Minibinder design against a bacterial response regulator domain

The site on this bacterial response regulatory domain-containing protein poses a mixed chemical problem: its helices expose aromatic and aliphatic side chains next to charged ones. A binder has to cover the oily surface while accommodating the charges around it. All structures and outcomes here come from computation, not measurement.

Target sequence: MTTALIVEDSLTDRNLLTSYLQKAGMTVKTAQSCEEALNIIQQMSLDVVFLDVVLPGQSGFEFCRDLKTNEDTRAIPIIICSTKDTEADKLWGSMLGADAYLTKPVDQQLLTQTVEQLIP

Starting binder, 64 residues: QKMREFLIRVLMKFFPDEESRRIIERASDEELEKWWSKLGEVLKERGKGEEYEEAVREVREELQ

Predicted starting complex, target first:
């Protein structure tokens, strides 16, 4: 059983990602903020985190960095999924530790391929 | 001290938005060195070595 966390404040985007991941056979949890996401991460095992860097409150880039520098969470694959789509944004995500970067609108086939590469 | 300021300014030339600035300014010296090394490596691999070297030169001039 593979469990994904979606960190996304947009209801439409959360629902779309949830649908794609459920069709891929995953159990899905959602959070609307980095604080809510952290609570979930502390309470259960996750196989992957989908993270929008445009969030209310804490920066999603900063959250990615924090998760990847903490021994307890650094092993969790992080896929950034965001409207921020410049090459600089993608490079920054990678430098902060993201395992993949998907730009919105999310392509379902690319999402599935990305998950399969990161979660054998 | 001057090394830290150099690293911050080079990184900010490539990641100038307010949110990235806050991350960069709060980072440890070790993180800044790691990010600077990675930035240079990737830009050179992508054929943007001249852009990287110009940014380094500009920051050195600003700090004189």
């Amino acid at each position: 059983m593979t469990t994904a966390l979606i960190v996304e404040d947009s209801l439409t985007d959360r629902n779309l990602l949830t649908s794609y991941l459920q069709k891929a056979g995953m159990t899905v949890k959602t959070a609307q903020s980095c604080e809510e996401a952290l609570n979930i991460i502390q309470q259960m095992s996750l196989d992957v985190v989908f993270l929008d860097v445009v969030l209310p409150g804490q920066s999603g880039f900063e959250f990615c960095r924090d998760l990847k520098t903490n021994e307890d969470t650094r092993a969790i694959p992080i896929i950034i999924c965001s409207t921020k789509d410049t090459e600089a944004d993608k490079l920054w995500g990678s430098m902060l530790g993201a395992d993949a970067y998907l730009t919105k609108p999310v392509d379902q086939q690319l999402l599935t391929q990305t998950v399969e590469q990161l979660i054998p | 001290q001057k090394m830290r300021e150099f690293l911050i300014r080079v990184l900010m030339k490539f990641f100038p938005d307010e949110e990235s600035r806050r991350i960069i300014e709060r980072a440890s010296d070790e993180e800044l060195e790691k990010w600077w090394s990675k930035l240079g490596e990737v830009l050179k691999e992508r054929g943007k070595g001249e852009e990287y070297e110009e940014a380094v030169r500009e920051v050195r001039e600003e700090l004189q």

Target F61, A88, L91, W92, M95 and L96 form the nonpolar patch, with E62, R65, K84, E87 and D89 nearby. The binder meets it with helices 2 and 3 and the loop bearing F15. Each mutant is made from the incumbent, the best design so far, and all mutations are in the binder.

Mutant 1. A27→G changes a loop residue that grazes target R65, and K38→H changes a helix 3 residue lying against target M95. The result is a predicted gain, and both mutations are kept. H38 contacts target S94 as well as M95, G27 still grazes R65, and binder W35 loses its R65 contact. The ring's broader contact may explain the gain, though neither mutation is tested alone.

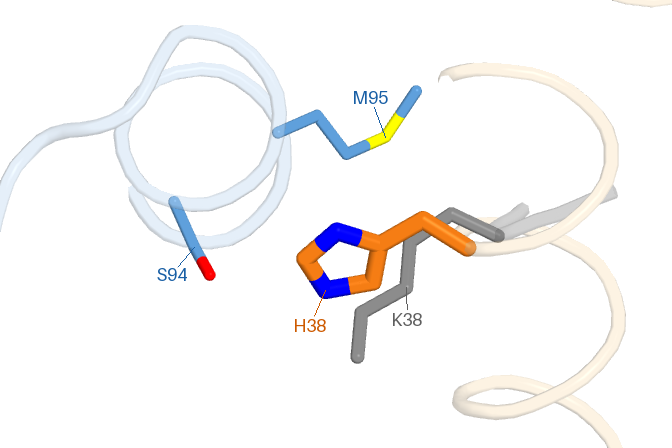
K38→H beside target S94 and M95, with the old side chain gray, the new one orange and target residues blue. These views use one predicted model apiece and draw its polar contacts as dashes; the text follows the consensus of the predictions, so the two can differ.

Mutant 2. S20→N replaces a helix 2 serine that touches and hydrogen-bonds to target W92, while W36→V alters a helix 3 position without steady target contact. The pair is predicted to stabilize the complex and joins the incumbent. N20 keeps both interactions with W92, binder H38 leaves target S94, and binder D17 comes near the like-charged target D89. These contacts do not explain the gain.

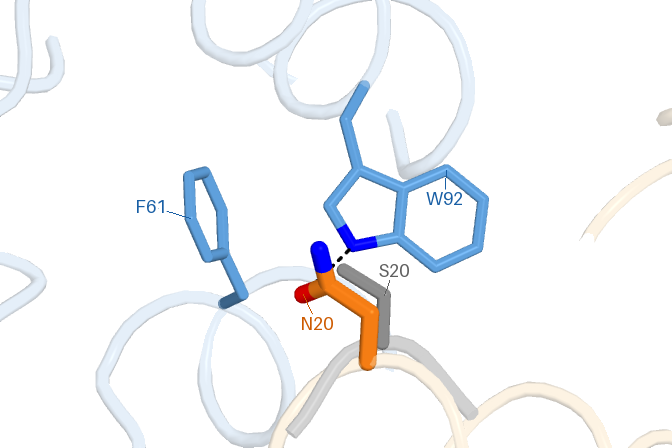
S20→N with target F61 and W92.

Mutant 3. R22→H replaces the helix 2 arginine that forms a salt bridge with target E62. It comes with E25→R in helix 2 and L63→V in helix 4, both off the interface. Predicted binding is about unchanged, so the incumbent stays. H22 only brushes E62 and the other two make no steady contact, suggesting that this bridge is dispensable.

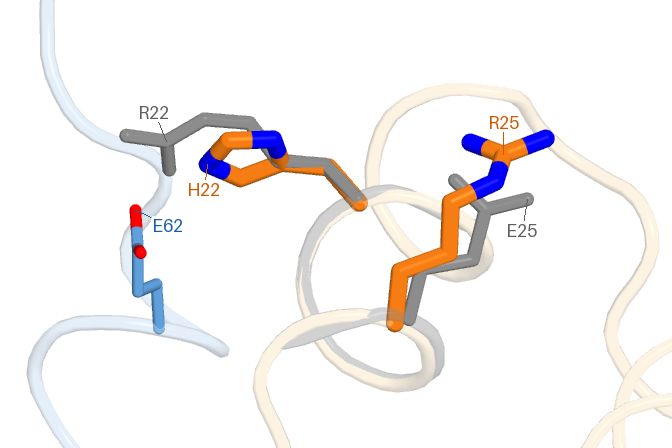
R22→H and E25→R with target E62.

Mutant 4. R22→H, at the bridge to target E62, is now paired with R46→K in helix 3, where the incumbent's arginine only skims target E87. No real gain or loss is predicted, and neither mutation is kept. Both new side chains scarcely reach their glutamates, again implying that histidine can stand in at position 22.

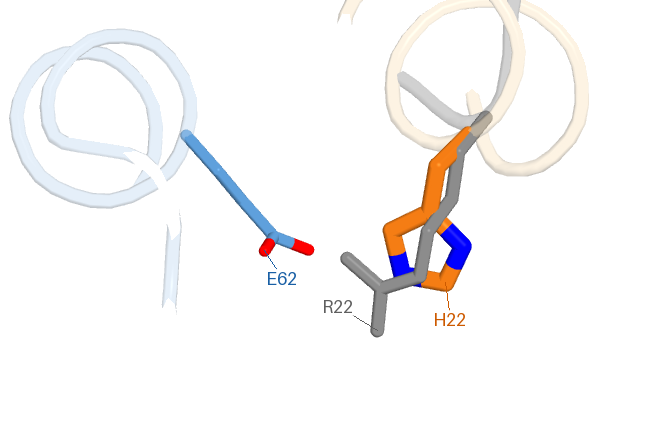
R22→H with target E62.

Mutant 5. K44→R and R46→K exchange basic residues in helix 3, where K44 has no steady partner and R46 skims target E87. The prediction is essentially level, leaving the incumbent in place. K46 forms a salt bridge with E87, while R44 stays off the target. An ion pair at the rim may earn little because water competes for both charges.

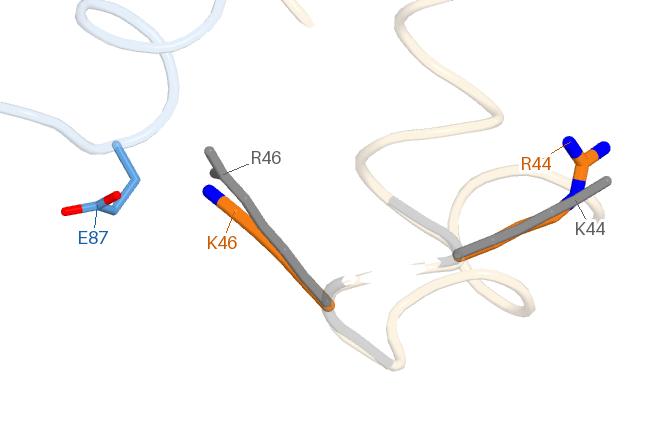
R46→K and K44→R with target E87.

Mutant 6. H38→Y and L39→V change helix 3 neighbours that both rest on target M95. Together they are expected neither to help nor to hurt, and are set aside. Both still touch M95, and Y38 also reaches target L91. Either each mutation is tolerated, or the larger ring offsets the smaller aliphatic side chain.

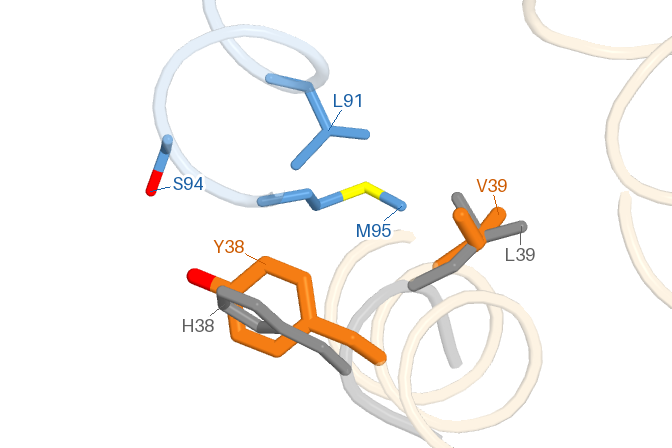
H38→Y and L39→V with target L91, S94 and M95.

Mutant 7. F15→Y adds a hydroxyl to the loop ring nestled among target A88, L91, W92 and M95. R22→E reverses the charge facing target E62, and L39→D replaces a leucine on M95. A large loss is predicted, and the mutant is dropped. Y15 lacks the L91 contact, E22 has no steady partner, and D39 remains against M95. Burying polar groups and facing an acid with an acid could each be costly.

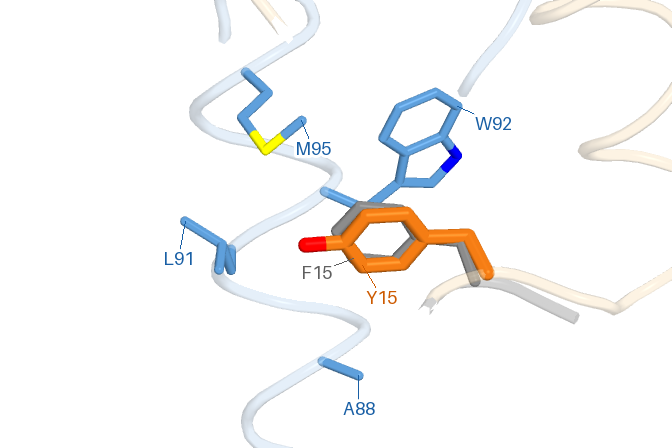
F15→Y with target A88, L91, W92 and M95.

Mutant 8. F14→N alters a helix 1 residue grazing target A88, S28→R a loop residue without steady contact, and L39→R the leucine on target M95. The combination is predicted to destabilize the complex severely and is discarded. The binder cannot be placed reliably, so its new contacts are unknown. A charge against methionine, or poorer packing within the binder, is a possible cause.

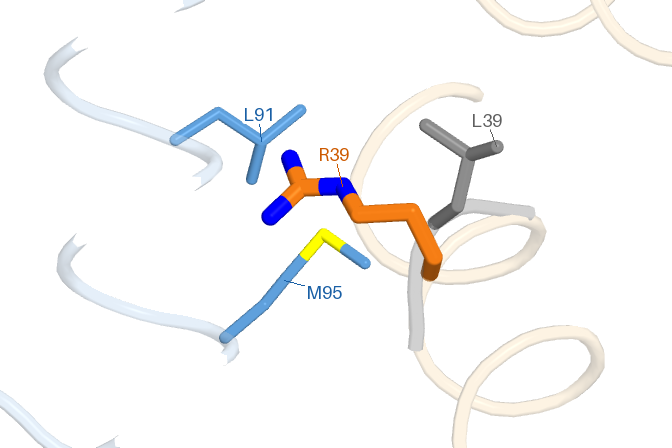
L39→R laid onto the earlier design's pose, with target L91 and M95.

Mutant 9. G27→L enlarges the loop residue grazing target R65, and E31→G removes the helix 3 side chain that forms a salt bridge with it. This is expected to hurt badly, and the incumbent stands. L27 still only grazes R65, G31 has no steady contact, and binder F15 loses target A88. The missing bridge may matter, as may glycine's tendency to loosen a helix or leucine's bulk in the loop.

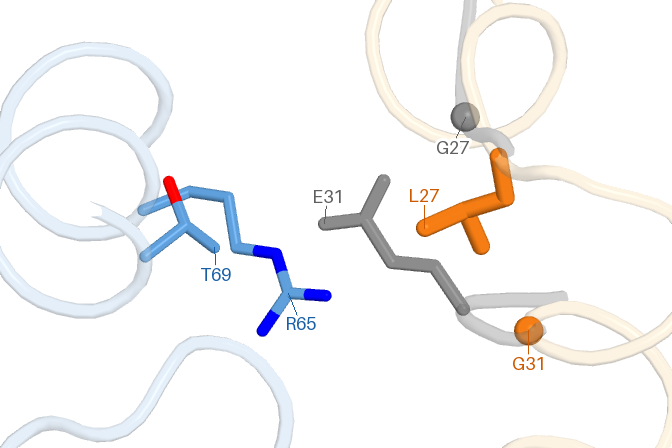
E31→G and G27→L with target R65 and T69.

Mutant 10. F15→I replaces the ring touching target A88, L91, W92 and M95, alongside R22→H at the bridge to target E62. The pair is predicted to weaken binding and is not kept. I15 reaches only W92, while H22 hydrogen-bonds to E62 and binder H38 to target S94. Since R22→H appears tolerated in mutants 3 and 4, reduced coverage at position 15 is the likelier cause.

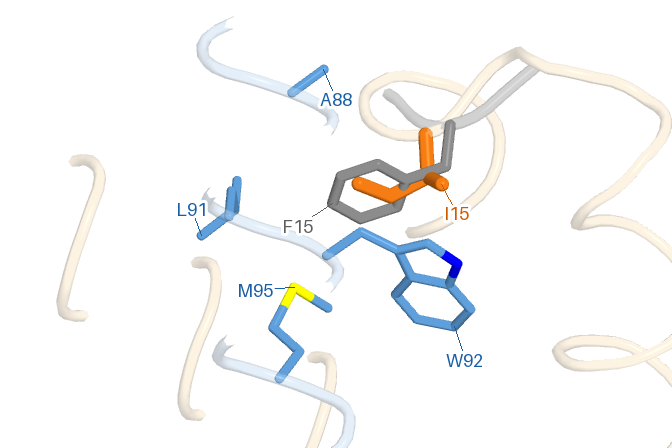
F15→I with target A88, L91, W92 and M95.

Mutant 11. F14→L changes the helix 1 ring that brushes target A88, and R22→Y the arginine paired with target E62. The predicted loss is large, so both are dropped. L14 has no steady contact, and Y22 lies against E62 without an ion pair. Losing that bridge seems harmless with histidine, so tyrosine's bulk or a structural role for F14 may be responsible.

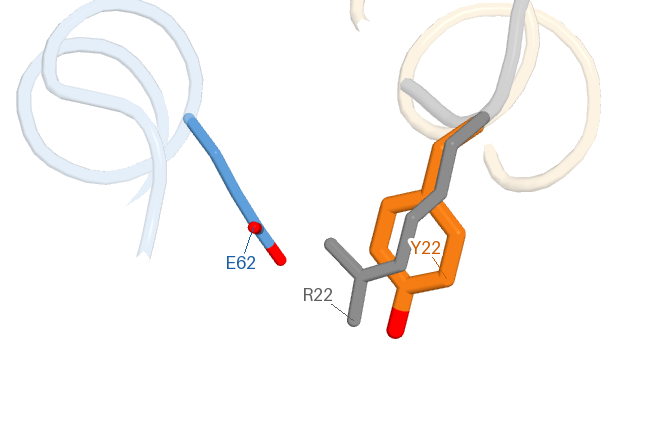
R22→Y with target E62.

Mutant 12. F15→Y, on the nonpolar patch around target W92, is combined with R22→D at the bridge to target E62. These mutations are predicted to weaken binding greatly and are rejected. Y15 hydrogen-bonds to the backbone of target A88 but loses L91, and D22 has no steady partner. Binder L39 leaves target M95, and binder D17 moves away from target D89. The new hydrogen bond apparently cannot repay the disturbed packing and possible repulsion from E62.

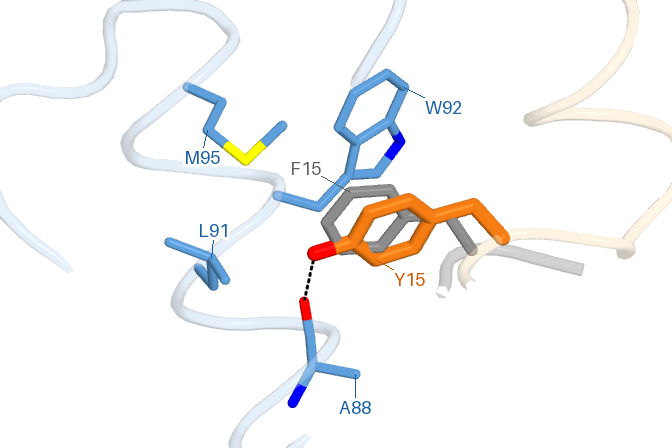
F15→Y with target A88, L91, W92 and M95.

Mutant 13. N20→Q lengthens the amide that hydrogen-bonds to target W92, and L39→F enlarges the residue on target M95. A large predicted loss leaves the incumbent unchanged. Q20 touches W92 without the hydrogen bond, and F39 contacts target L91 instead of M95. Binder H38 gains a hydrogen bond to target S94, but binder F15 and I23 lose target A88 and F61, respectively. The bigger side chains may push the surfaces out of register.

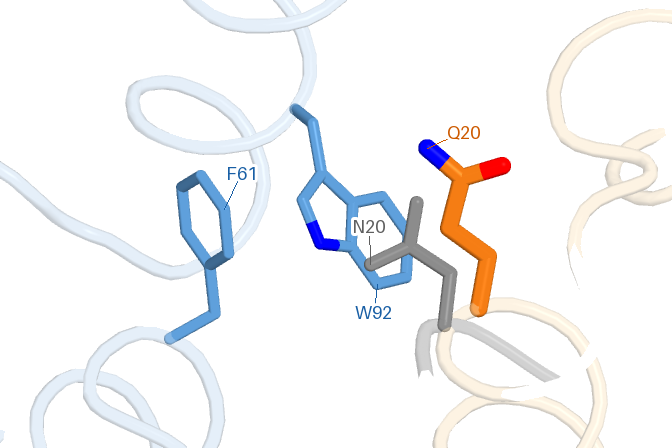
N20→Q with target F61 and W92.

Mutant 14. E19→D shortens a helix 2 acid touching target S59. In helix 3, H38→Q and V42→A alter residues on target M95 and L91, respectively. The set is predicted to strengthen binding and becomes part of the incumbent. Each new residue keeps the same partner, so the contacts offer no explanation. Alanine's greater preference for helices may contribute, but no mutation is isolated.

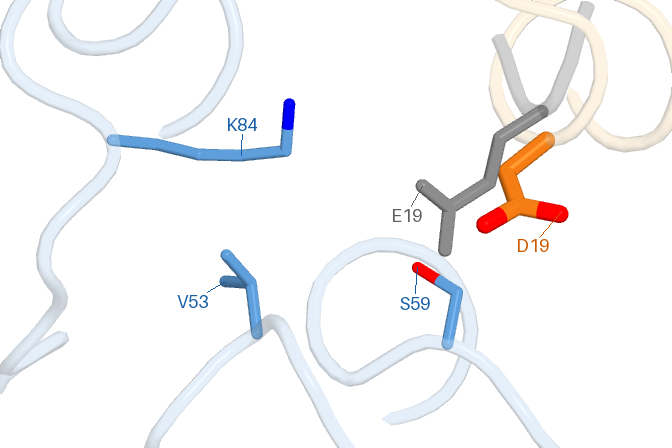
E19→D with target V53, S59 and K84.

Mutant 15. F15→I replaces the loop ring on the nonpolar patch. W35→M replaces the helix 3 indole that covers target W92, M95 and L96 and hydrogen-bonds to the M95 backbone. The pair is predicted to destabilize the complex sharply and is discarded. I15 retains only W92, and M35 only M95, without the hydrogen bond. Binder D19 and D17 also draw away from target S59 and D89. Removing both rings probably uncovers much of the patch.

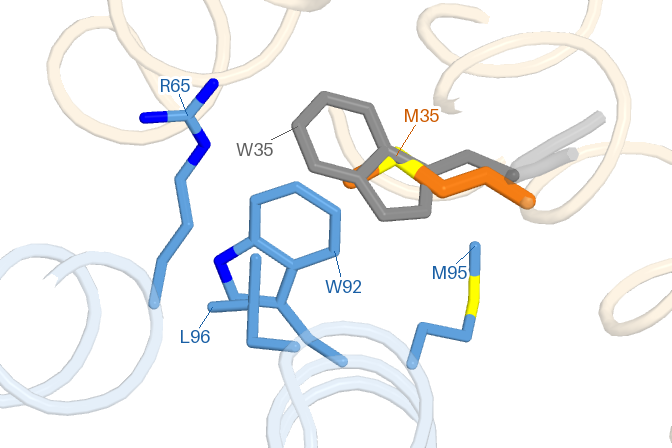
W35→M with target R65, W92, M95 and L96.

Mutant 16. G27→A restores the starting residue where the loop grazes target R65, and E45→A changes a helix 3 position off the interface. Predicted binding holds about steady, and the incumbent remains. A27 grazes R65 as before, and A45 finds no steady partner. This hints that mutant 1 owes more to position 38 than to glycine.

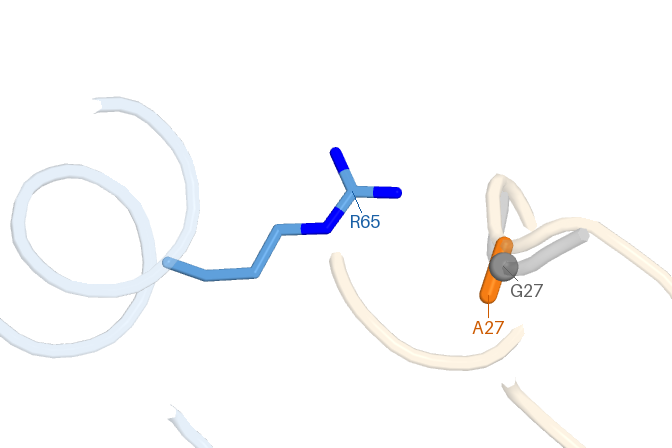
G27→A with target R65.

Mutant 17. F15→S puts a small polar residue in place of the ring touching target A88, L91, W92 and M95, while D19→H changes the acid on target S59. The mutations are expected to hurt greatly, and neither is kept. H19 stays on S59, but S15 hardly reaches W92. Binder L11, F14 and P16 now meet W92, while binder N20, I23 and W35 lose interactions with it. The interface seems to rearrange around the space left by the ring.

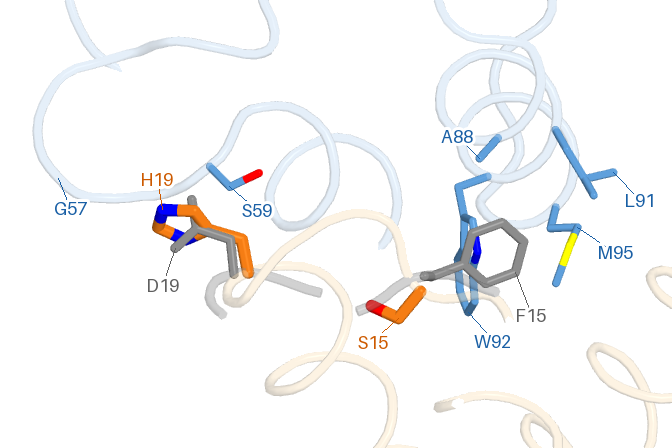
F15→S and D19→H with target G57, S59, A88, L91, W92 and M95.

The best design is mutant 14, a large predicted gain over the start, with a confidently modelled interface. It carries E19→D, S20→N, A27→G, W36→V, K38→Q and V42→A.

Final binder: QKMREFLIRVLMKFFPDEDNRRIIERGSDEELEKWVSQLGEALKERGKGEEYEEAVREVREELQ

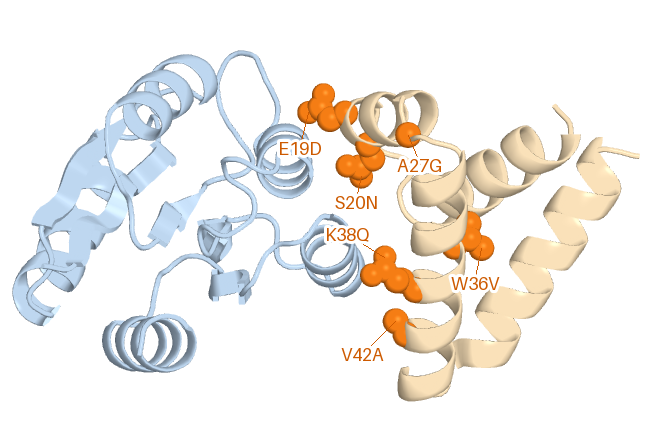
The final complex, with the target pale blue, the binder pale orange and side chains that differ from the start as orange spheres.

The predictions favor a binder that covers target W92 and M95 with a close-fitting nonpolar surface. Binder F15 and W35 supply the rings, I23 and I24 add aliphatic contact, and position 39 appears to suit leucine or valine. Every mutant replacing F15 is a predicted loss, although each carries another mutation. A short polar residue at binder position 20 keeps the hydrogen bond to target W92, while position 38 accepts varied side chains and alanine suffices at 42.

At the rim, the favored design pairs binder E31 with target R65, binder D17 with target K84 (despite nearby D89), and binder R22 and R26 with target E62, though histidine is tolerated at 22. On the evidence of combined mutations, the predictions disfavor removing the binder's rings at 14, 15 or 35, adding a hydroxyl at 15, lengthening the amide at 20, placing an acid or tyrosine at 22, pairing leucine at 27 with glycine at 31, and putting charge or extra bulk at 39.